Scientist: How does a binder grip a helical surface where greasy side chains lie between charged ones? It must cover the first kind without stranding the second away from water.

The target is the hemerythrin-like metal-binding protein of Desulfocurvibacter africanus: MGKITWCSDFCVGVAEIDAQHERLVSMVNELFRAYMLGREKDVLSDIITGLSDYTAYHFSTEERLMDEHAYPATAEHRLEHREFIDRSIDFLLAYTSSNQEQNLAPVVLDYLEDWLLKHIRGTDVELGEFLRDKGVQ

The starting design is a 94-residue minibinder: MSEEERVRLIIRRLIEQLERAIEMVDRGDEAGLAKAHARARRQIRRIIKNFPKEARAAVYVKKNMIDAKYADGDKALEKRKLREAIEIARGLLQ

The predicted pose of the binder on its target:
Amino acid sequence: MGKITWCSDFCVGVAEIDAQHERLVSMVNELFRAYMLGREKDVLSDIITGLSDYTAYHFSTEERLMDEHAYPATAEHRLEHREFIDRSIDFLLAYTSSNQEQNLAPVVLDYLEDWLLKHIRGTDVELGEFLRDKGVQ
Amino acid sequence: MSEEERVRLIIRRLIEQLERAIEMVDRGDEAGLAKAHARARRQIRRIIKNFPKEARAAVYVKKNMIDAKYADGDKALEKRKLREAIEIARGLLQ
Repeated sequence: MGKITWCSDFCVGVAEIDAQHERLVSMVNELFRAYMLGREKDVLSDIITGLSDYTAYHFSTEERLMDEHAYPATAEHRLEHREFIDRSIDFLLAYTSSNQEQNLAPVVLDYLEDWLLKHIRGTDVELGEFLRDKGVQ
Repeated sequence: MSEEERVRLIIRRLIEQLERAIEMVDRGDEAGLAKAHARARRQIRRIIKNFPKEARAAVYVKKNMIDAKYADGDKALEKRKLREAIEIARGLLQ
């Protein structure tokens, strides 16, 4: 059903990061469930703003760890973070249109599923391997 | 309280937190800076959710706060972005 089922395959092996990833996935699933029930307009603003705020918090956690341990691919990783943040602003601007009749939820869901899974299961796995080699738990 | 009075109060609170953020940058107070940002974000969420006429400007305030966070230790740039956010918010009160 297009929702993200959290499982151990999403874990990168760093407890703080894994907990935050699980929270992000739960927020995506909340929007998806509302969409499947036809109630996405009740929650869309809260979810988009909440995801924007929580991903900024989550990215700050990863960037702190990258800086503390001199992660070699920090610049590339931060670029992916900035790309997501810029897109989240685009979604919020689209939401603020007073004449928006189009359902924004499927566009947001498609983006979040593609981006979060690519980032969590790819770029963050590489970070997680590096951090575990440094002794980060 | 009228809807207009409510949103103006929220905007004034937003401005207060952005001004406090600038003070925290000047003091080097990272915890105080984080608190000011969190309180400002709360007001922004209220505006975006409940006040359609003001919502778009609130998103630009949020964008400037993000740009300030990504100033990477350049305190002059950080404060400039926060001042721009304040300017946007003050425009809503005119």

Colleague: It has to match both shape and charge. All the structures and outcomes we discuss are computed predictions, with nothing measured experimentally.

Scientist: We begin with Glu3→Ala/Lys62→Tyr/Lys69→Arg. In binder helix 3, Lys62 pairs with target Asp53 and lies against Ile89 and Leu92, while Lys69 grazes target Ala56 and Ser60. Glu3 has no steady contact. Does the variant gain or lose affinity?

Colleague: It gains predicted affinity and becomes the reference, the best design so far, on which we build. Tyr62 keeps the two hydrophobic contacts. Arg69 forms a salt bridge with target Glu63 and hydrogen bonds with Ala56 and Arg78. That network may explain the gain, though no swap is isolated.

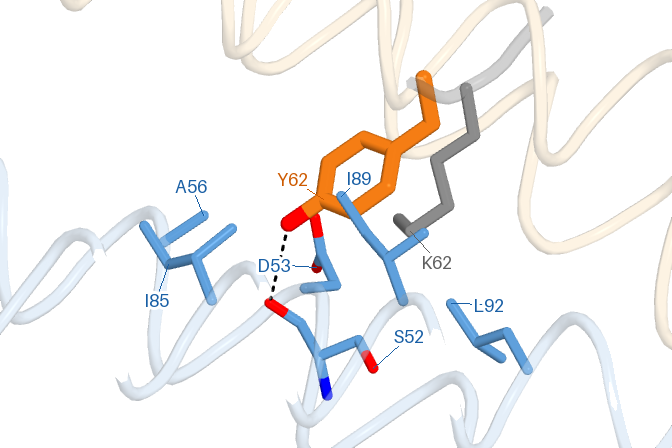
Lys62→Tyr near target Asp53, Ile89 and Leu92, with the old side chain gray, the new orange and target residues blue. Throughout, dashed lines are the polar contacts of just the one model drawn; the discussion ignores those that don't recur across predictions.

Scientist: In helix 2, Lys49 pairs with target Asp46. In helix 3, Tyr70 hydrogen-bonds to target Glu63 and rests against Arg78, Arg82 and Ile85. How does Lys49→Gln/Tyr70→Asp rank against the reference?

Colleague: The reference is predicted to bind far more strongly. The variant has no reliable placement, perhaps because aspartate removes the ring and brings negative charge near target Glu63.

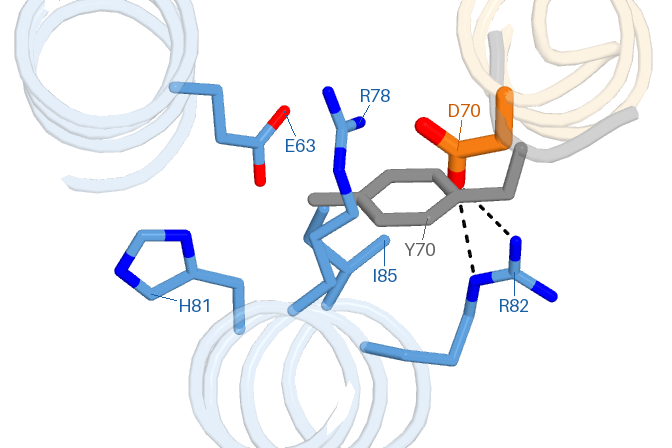
Tyr70→Asp with target Glu63, Arg78, Arg82 and Ile85.

Scientist: Arg41, in helix 2, pairs with target Asp53 and touches Ala56. Ala55, in helix 3, meets target Thr96. Gain, loss or no change from Arg41→Ile/Ala55→Thr?

Colleague: A large predicted loss. The new residues still touch target Asp53 and Thr96, but the salt bridge disappears, along with some packing elsewhere. Losing that charge pair is a plausible cause.

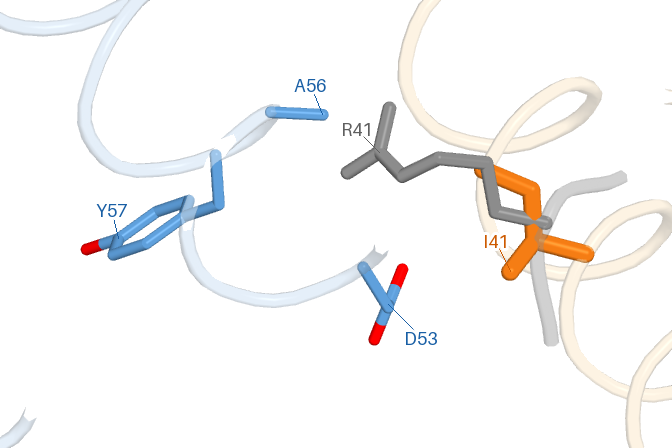
Arg41→Ile with target Asp53, Ala56 and Tyr57.

Scientist: Asp67→Tyr/Tyr70→Val replaces a salt bridge to target Arg82 and the ring bonded to target Glu63. Would you expect it to destabilise the complex?

Colleague: No, predicted stability stays about the same, and the reference stands. Tyr67 lies against target Arg82 and Ile85 and hydrogen-bonds to Asp86, while Val70 meets target Ala56, Arg82 and Ile85. The new ring may compensate for the old one.

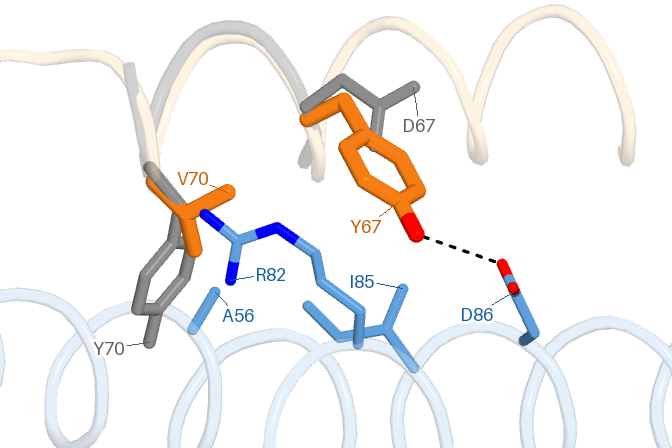
Asp67→Tyr/Tyr70→Val with target Ala56, Arg82, Ile85 and Asp86.

Scientist: Binder Arg69 and Tyr70 both engage target Glu63 and Arg78. What is your verdict on Arg69→Trp/Tyr70→Asp: tighter, looser or the same?

Colleague: Far looser in the prediction, with no convincing bound arrangement. Target Glu63 would lose both partners and face another acid, which probably contributes.

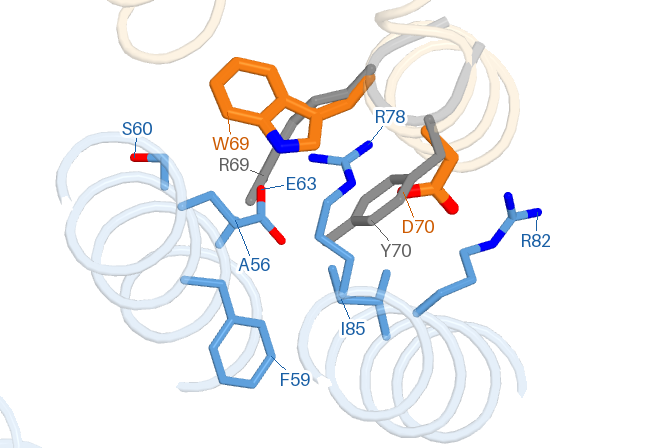
Arg69→Trp/Tyr70→Asp overlaid on the reference pose, near target Ser60, Glu63 and Arg78.

Scientist: Ala55 touches target Thr96, and Tyr60, also in helix 3, covers target Leu93. What does Ala55→His/Tyr60→Ser do to the strength of the complex?

Colleague: It weakens the modelled complex. His55 reaches target Tyr95 as well as Thr96, but neither Ser60 nor binder Arg56 holds target Leu93. Uncovering that leucine likely costs more than histidine adds.

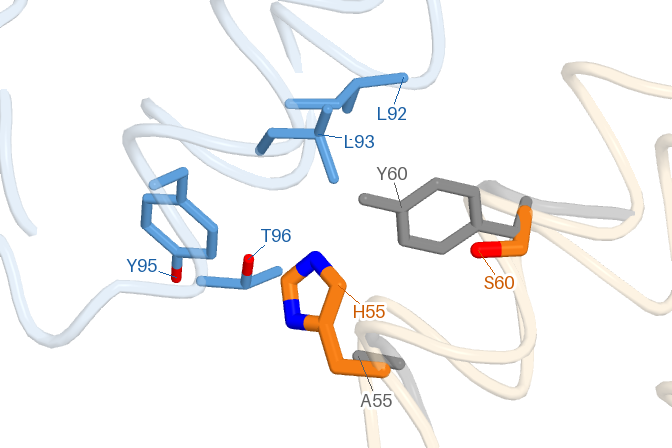
Ala55→His/Tyr60→Ser with target Leu93, Tyr95 and Thr96.

Scientist: Lys49 contacts target Asp46 and Thr49, and Tyr62 sits on target Ile89 and Leu92. Does Lys49→Arg/Tyr62→His gain or lose affinity?

Colleague: It loses much of its predicted affinity, and its position is uncertain. Since arginine preserves the charge, I suspect the smaller, more polar histidine suits that hydrophobic patch poorly.

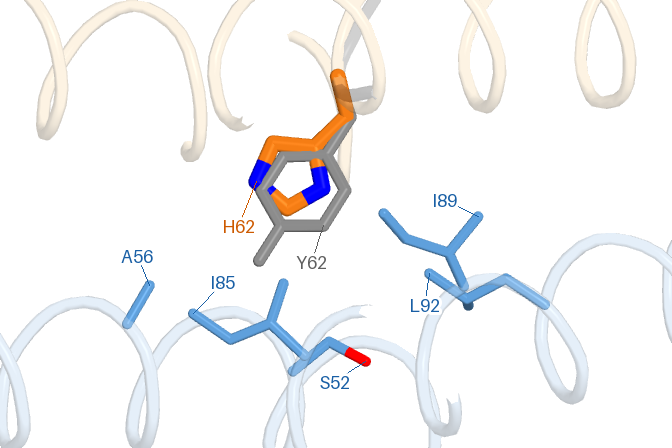
Tyr62→His overlaid on the reference pose, near target Ile89 and Leu92.

Scientist: Arg56, in helix 3, touches target Leu93 and hydrogen-bonds to Ser97, while Tyr70 bonds to target Glu63. Which binds more strongly, Arg56→Trp/Tyr70→Glu or the reference?

Colleague: The reference, by a wide computed margin. No dependable pose emerges. Glutamate may repel target Glu63, though the bulky tryptophan could also interfere.

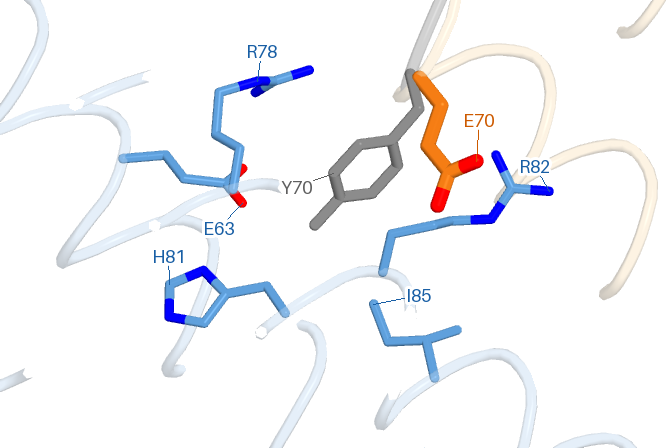
Tyr70→Glu overlaid on the reference pose, near target Glu63, Arg78 and Arg82.

Scientist: Arg56→Leu/Tyr70→Leu replaces those same partners of target Leu93 and Glu63. Gain, loss or no change?

Colleague: A large computed loss. Both leucines only skim the target, and binder Arg69 loses its hydrogen bond to the target Ala56 backbone. Greasiness alone seems insufficient without the reach or polar groups of the originals.

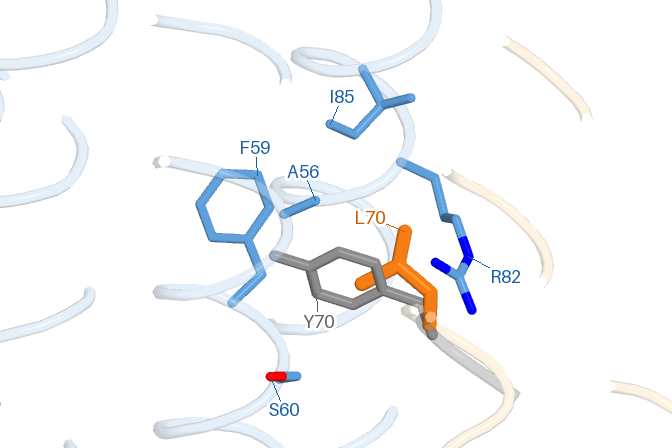
Tyr70→Leu with target Phe59, Arg82 and Ile85, the old binder overlaid on the new pose.

Scientist: Glu30 in helix 2 and Ala76 in helix 4 have no steady target contact. Would Glu30→Ser/Ala76→Asp destabilise the complex?

Colleague: No, it is predicted to be stabilised, and this becomes the reference. Neither new residue engages the target. Binder Arg45 gains a hydrogen bond to the target Asp46 backbone, but the contacts don't explain how these swaps help.

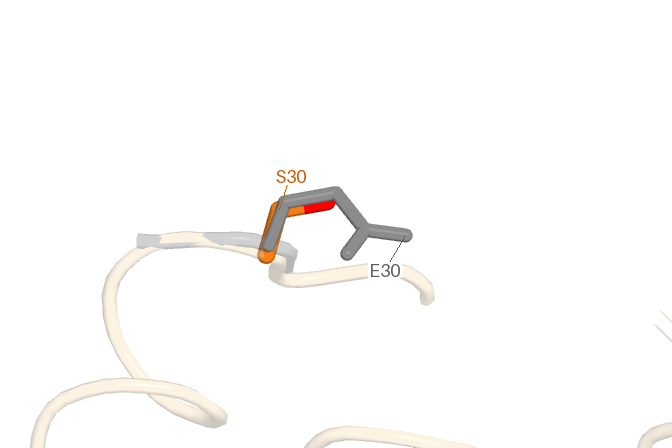
Glu30→Ser, with no target residue close enough to draw.

Scientist: Arg56 meets target Leu93, and Ile66 in helix 3 meets target Arg82 and Ile85. Binder Ala89, in helix 4, has no lasting contact. Is Arg56→Tyr/Ile66→Val/Ala89→Leu tighter, looser or the same?

Colleague: About the same, as modelled, so we keep the reference. Tyr56 spreads over target Leu93, Thr96 and Ser97, Val66 adds target Ile89, and binder Leu89 stays unengaged. Extra contacts need not bring a benefit.

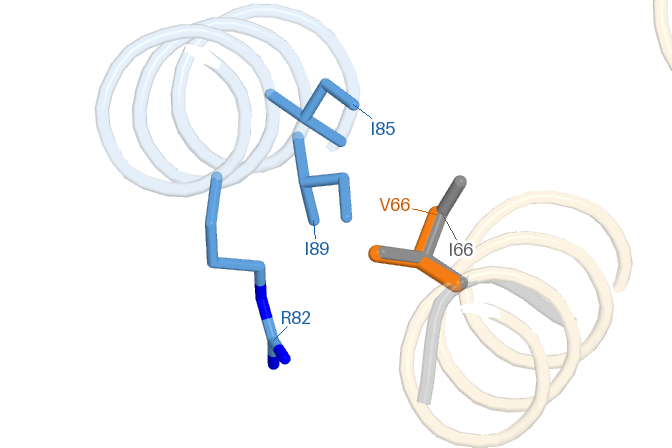
Ile66→Val with target Arg82, Ile85 and Ile89.

Scientist: Lys49 pairs with target Asp46. In helix 3, Val59 nestles against target Leu92 and Leu93, and Lys63 touches target Ile89 near the like-charged Arg82. What does Lys49→Tyr/Val59→Phe/Lys63→Phe do to the complex?

Colleague: It greatly weakens predicted binding, leaving no trustworthy pose. Phenylalanine may overfill the space around valine, and tyrosine cannot keep the salt bridge, but these effects aren't separable.

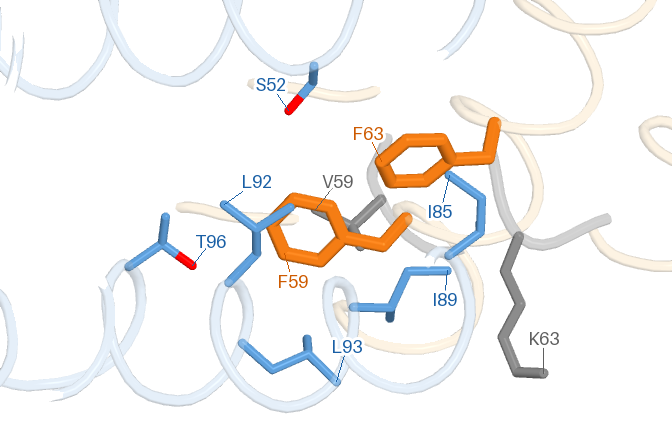
Val59→Phe/Lys63→Phe with target Ile89, Leu92 and Leu93.

Scientist: His37, in helix 2, has no steady target partner, while Ile66 leans on target Arg82 and Ile85. Does His37→Glu/Ile66→Ala gain or lose affinity?

Colleague: It gains predicted affinity, and both swaps enter the reference. Glu37 stays unengaged, and Ala66 just brushes target Arg82, Ile85 and Ile89. A smaller side chain might let its neighbours settle, but the contacts offer no clear explanation.

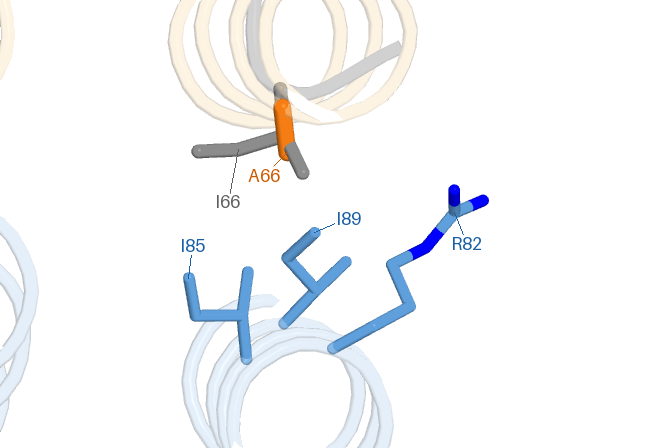
Ile66→Ala with target Arg82, Ile85 and Ile89.

Scientist: Arg41 pairs with target Asp53, and Tyr70 bonds to target Glu63. How does Arg41→Met/Tyr70→Phe rank against the reference?

Colleague: The reference is expected to bind far more strongly. Met41 still touches target Asp53, and Phe70 keeps target Arg78, His81, Arg82 and Ile85. Both polar links vanish while much of the packing survives, suggesting that at least one of those links matters.

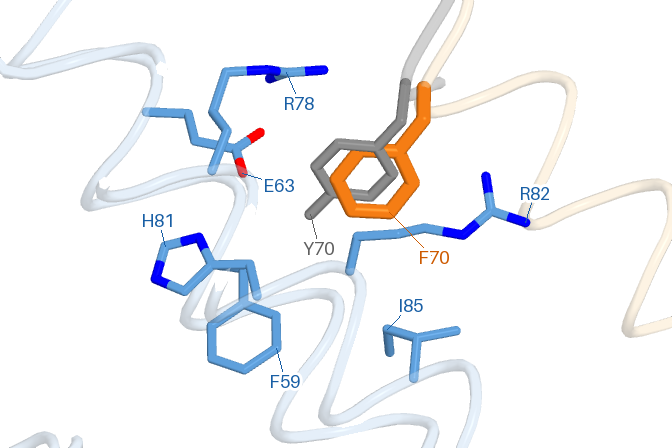
Tyr70→Phe with target Glu63, Arg78, His81, Arg82 and Ile85.

Scientist: Lys49 pairs with target Asp46 and touches Ser45 and Thr49, while Tyr60 covers target Leu93. Gain, loss or no change from Lys49→Gln/Tyr60→Asn?

Colleague: No appreciable predicted change, so the reference stays. Gln49 hydrogen-bonds to target Asp46 and Thr49, perhaps replacing the salt bridge, and Asn60 grazes target Leu93. This points to Tyr70→Asp as the likelier culprit in the earlier round with Gln49.

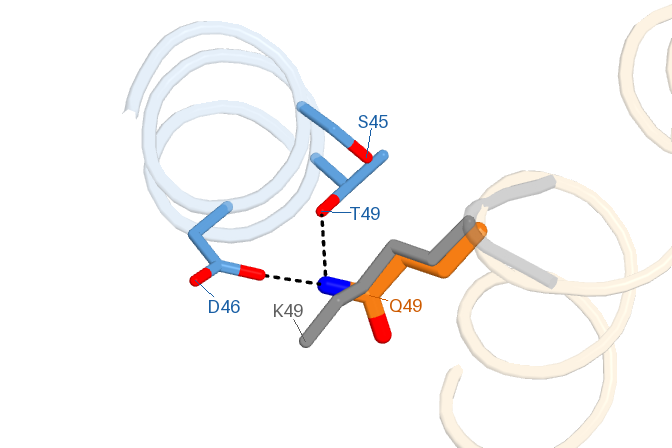
Lys49→Gln with target Ser45, Asp46 and Thr49.

Scientist: Arg41 pairs with target Asp53, and Val59 rests on target Leu92 and Leu93. Would you expect Arg41→Glu/Val59→Glu to destabilise the complex?

Colleague: Yes, severely, and the prediction cannot place the binder reliably. One glutamate would face an acid and the other would press a charge against leucines, both probably unfavorable.

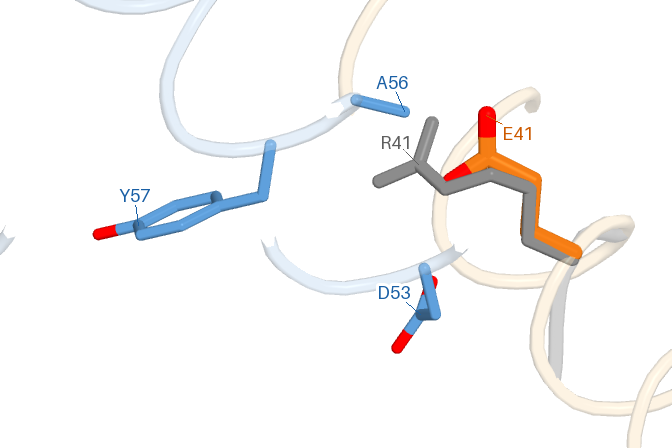
Arg41→Glu overlaid on the reference pose, near target Asp53, Ala56 and Tyr57.

Scientist: Arg56, Asp67 and Tyr70 engage target Leu93, Arg82 and Glu63, respectively. Your verdict on Arg56→Gly/Asp67→Asn/Tyr70→His?

Colleague: Much looser by prediction, with no settled arrangement. Glycine may weaken helix 3, asparagine lacks the charge for a salt bridge, and histidine is shorter than tyrosine. Any of these could contribute.

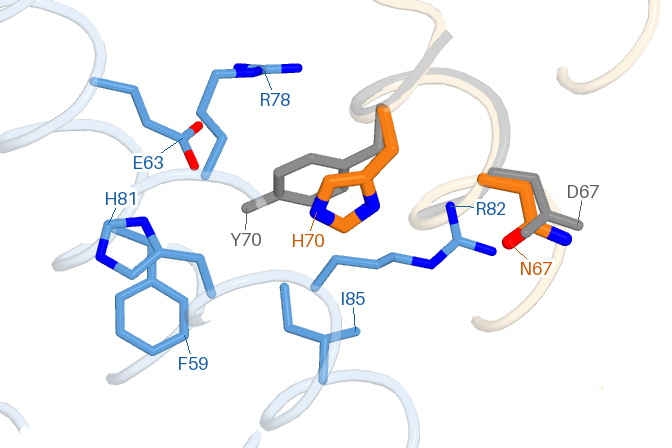
Asp67→Asn/Tyr70→His overlaid on the reference pose, near target Glu63, Arg78 and Arg82.

Scientist: Arg45, in helix 2, hydrogen-bonds to target Thr49 and the Asp46 backbone, while Asp67 pairs with target Arg82. What does Arg45→Ile/Asp67→Glu do to the strength of the complex?

Colleague: Nothing notable in the prediction, so neither swap is kept. Ile45 lies against target Thr49 and Asp53, and Glu67 has no steady partner. The old polar links seem dispensable, or the new packing offsets their loss.

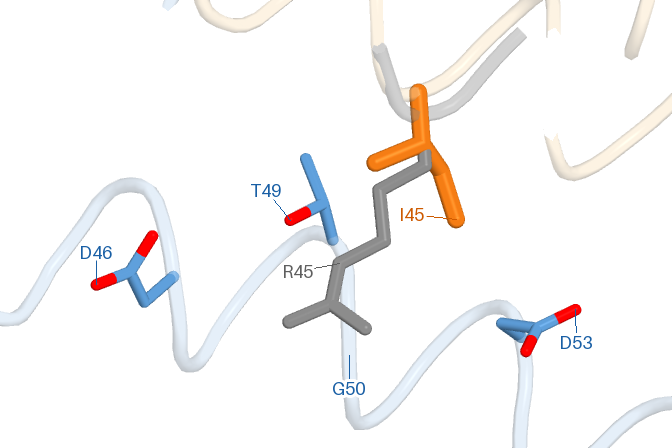
Arg45→Ile with target Asp46, Thr49, Gly50 and Asp53.

Scientist: Which design is best overall?

Colleague: The one combining Glu3→Ala/Lys62→Tyr/Lys69→Arg, Glu30→Ser/Ala76→Asp and His37→Glu/Ile66→Ala. Its predicted binding is far better than the starting design's, and its interface is modelled with confidence.

Its sequence is: MSAEERVRLIIRRLIEQLERAIEMVDRGDSAGLAKAEARARRQIRRIIKNFPKEARAAVYVYKNMADARYADGDKDLEKRKLREAIEIARGLLQ

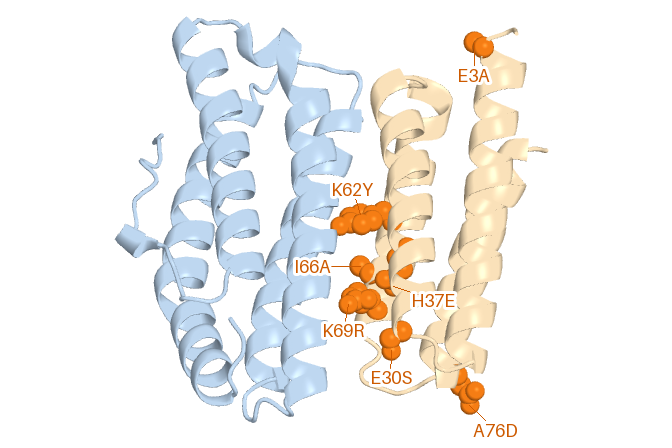
The final complex, with the target pale blue, the binder pale orange and side chains that differ from the start as orange spheres.

Scientist: So what does this target want from a binder?

Colleague: The predictions favor hydrophobic packing flanked by polar anchors, though every round changes several residues, so individual roles are inferred. They favor positive Arg41 opposite target Asp53, and Arg69 and Tyr70 donating hydrogen bonds to target Glu63. Replacing Tyr70 is tolerated only in the variant that adds a tyrosine at binder position 67. Over target Ile89, Leu92 and Leu93, they favor compact Val59 and aromatic Tyr62, with a small residue sufficient at binder position 66.

Binder positions 45, 49 and 67 allow some variety, and position 60 tolerates asparagine in the pairing tried. The predictions argue against acids at binder positions 41 and 70, against stripping the polar groups from those anchors without compensation, and against bulk or charge at position 59.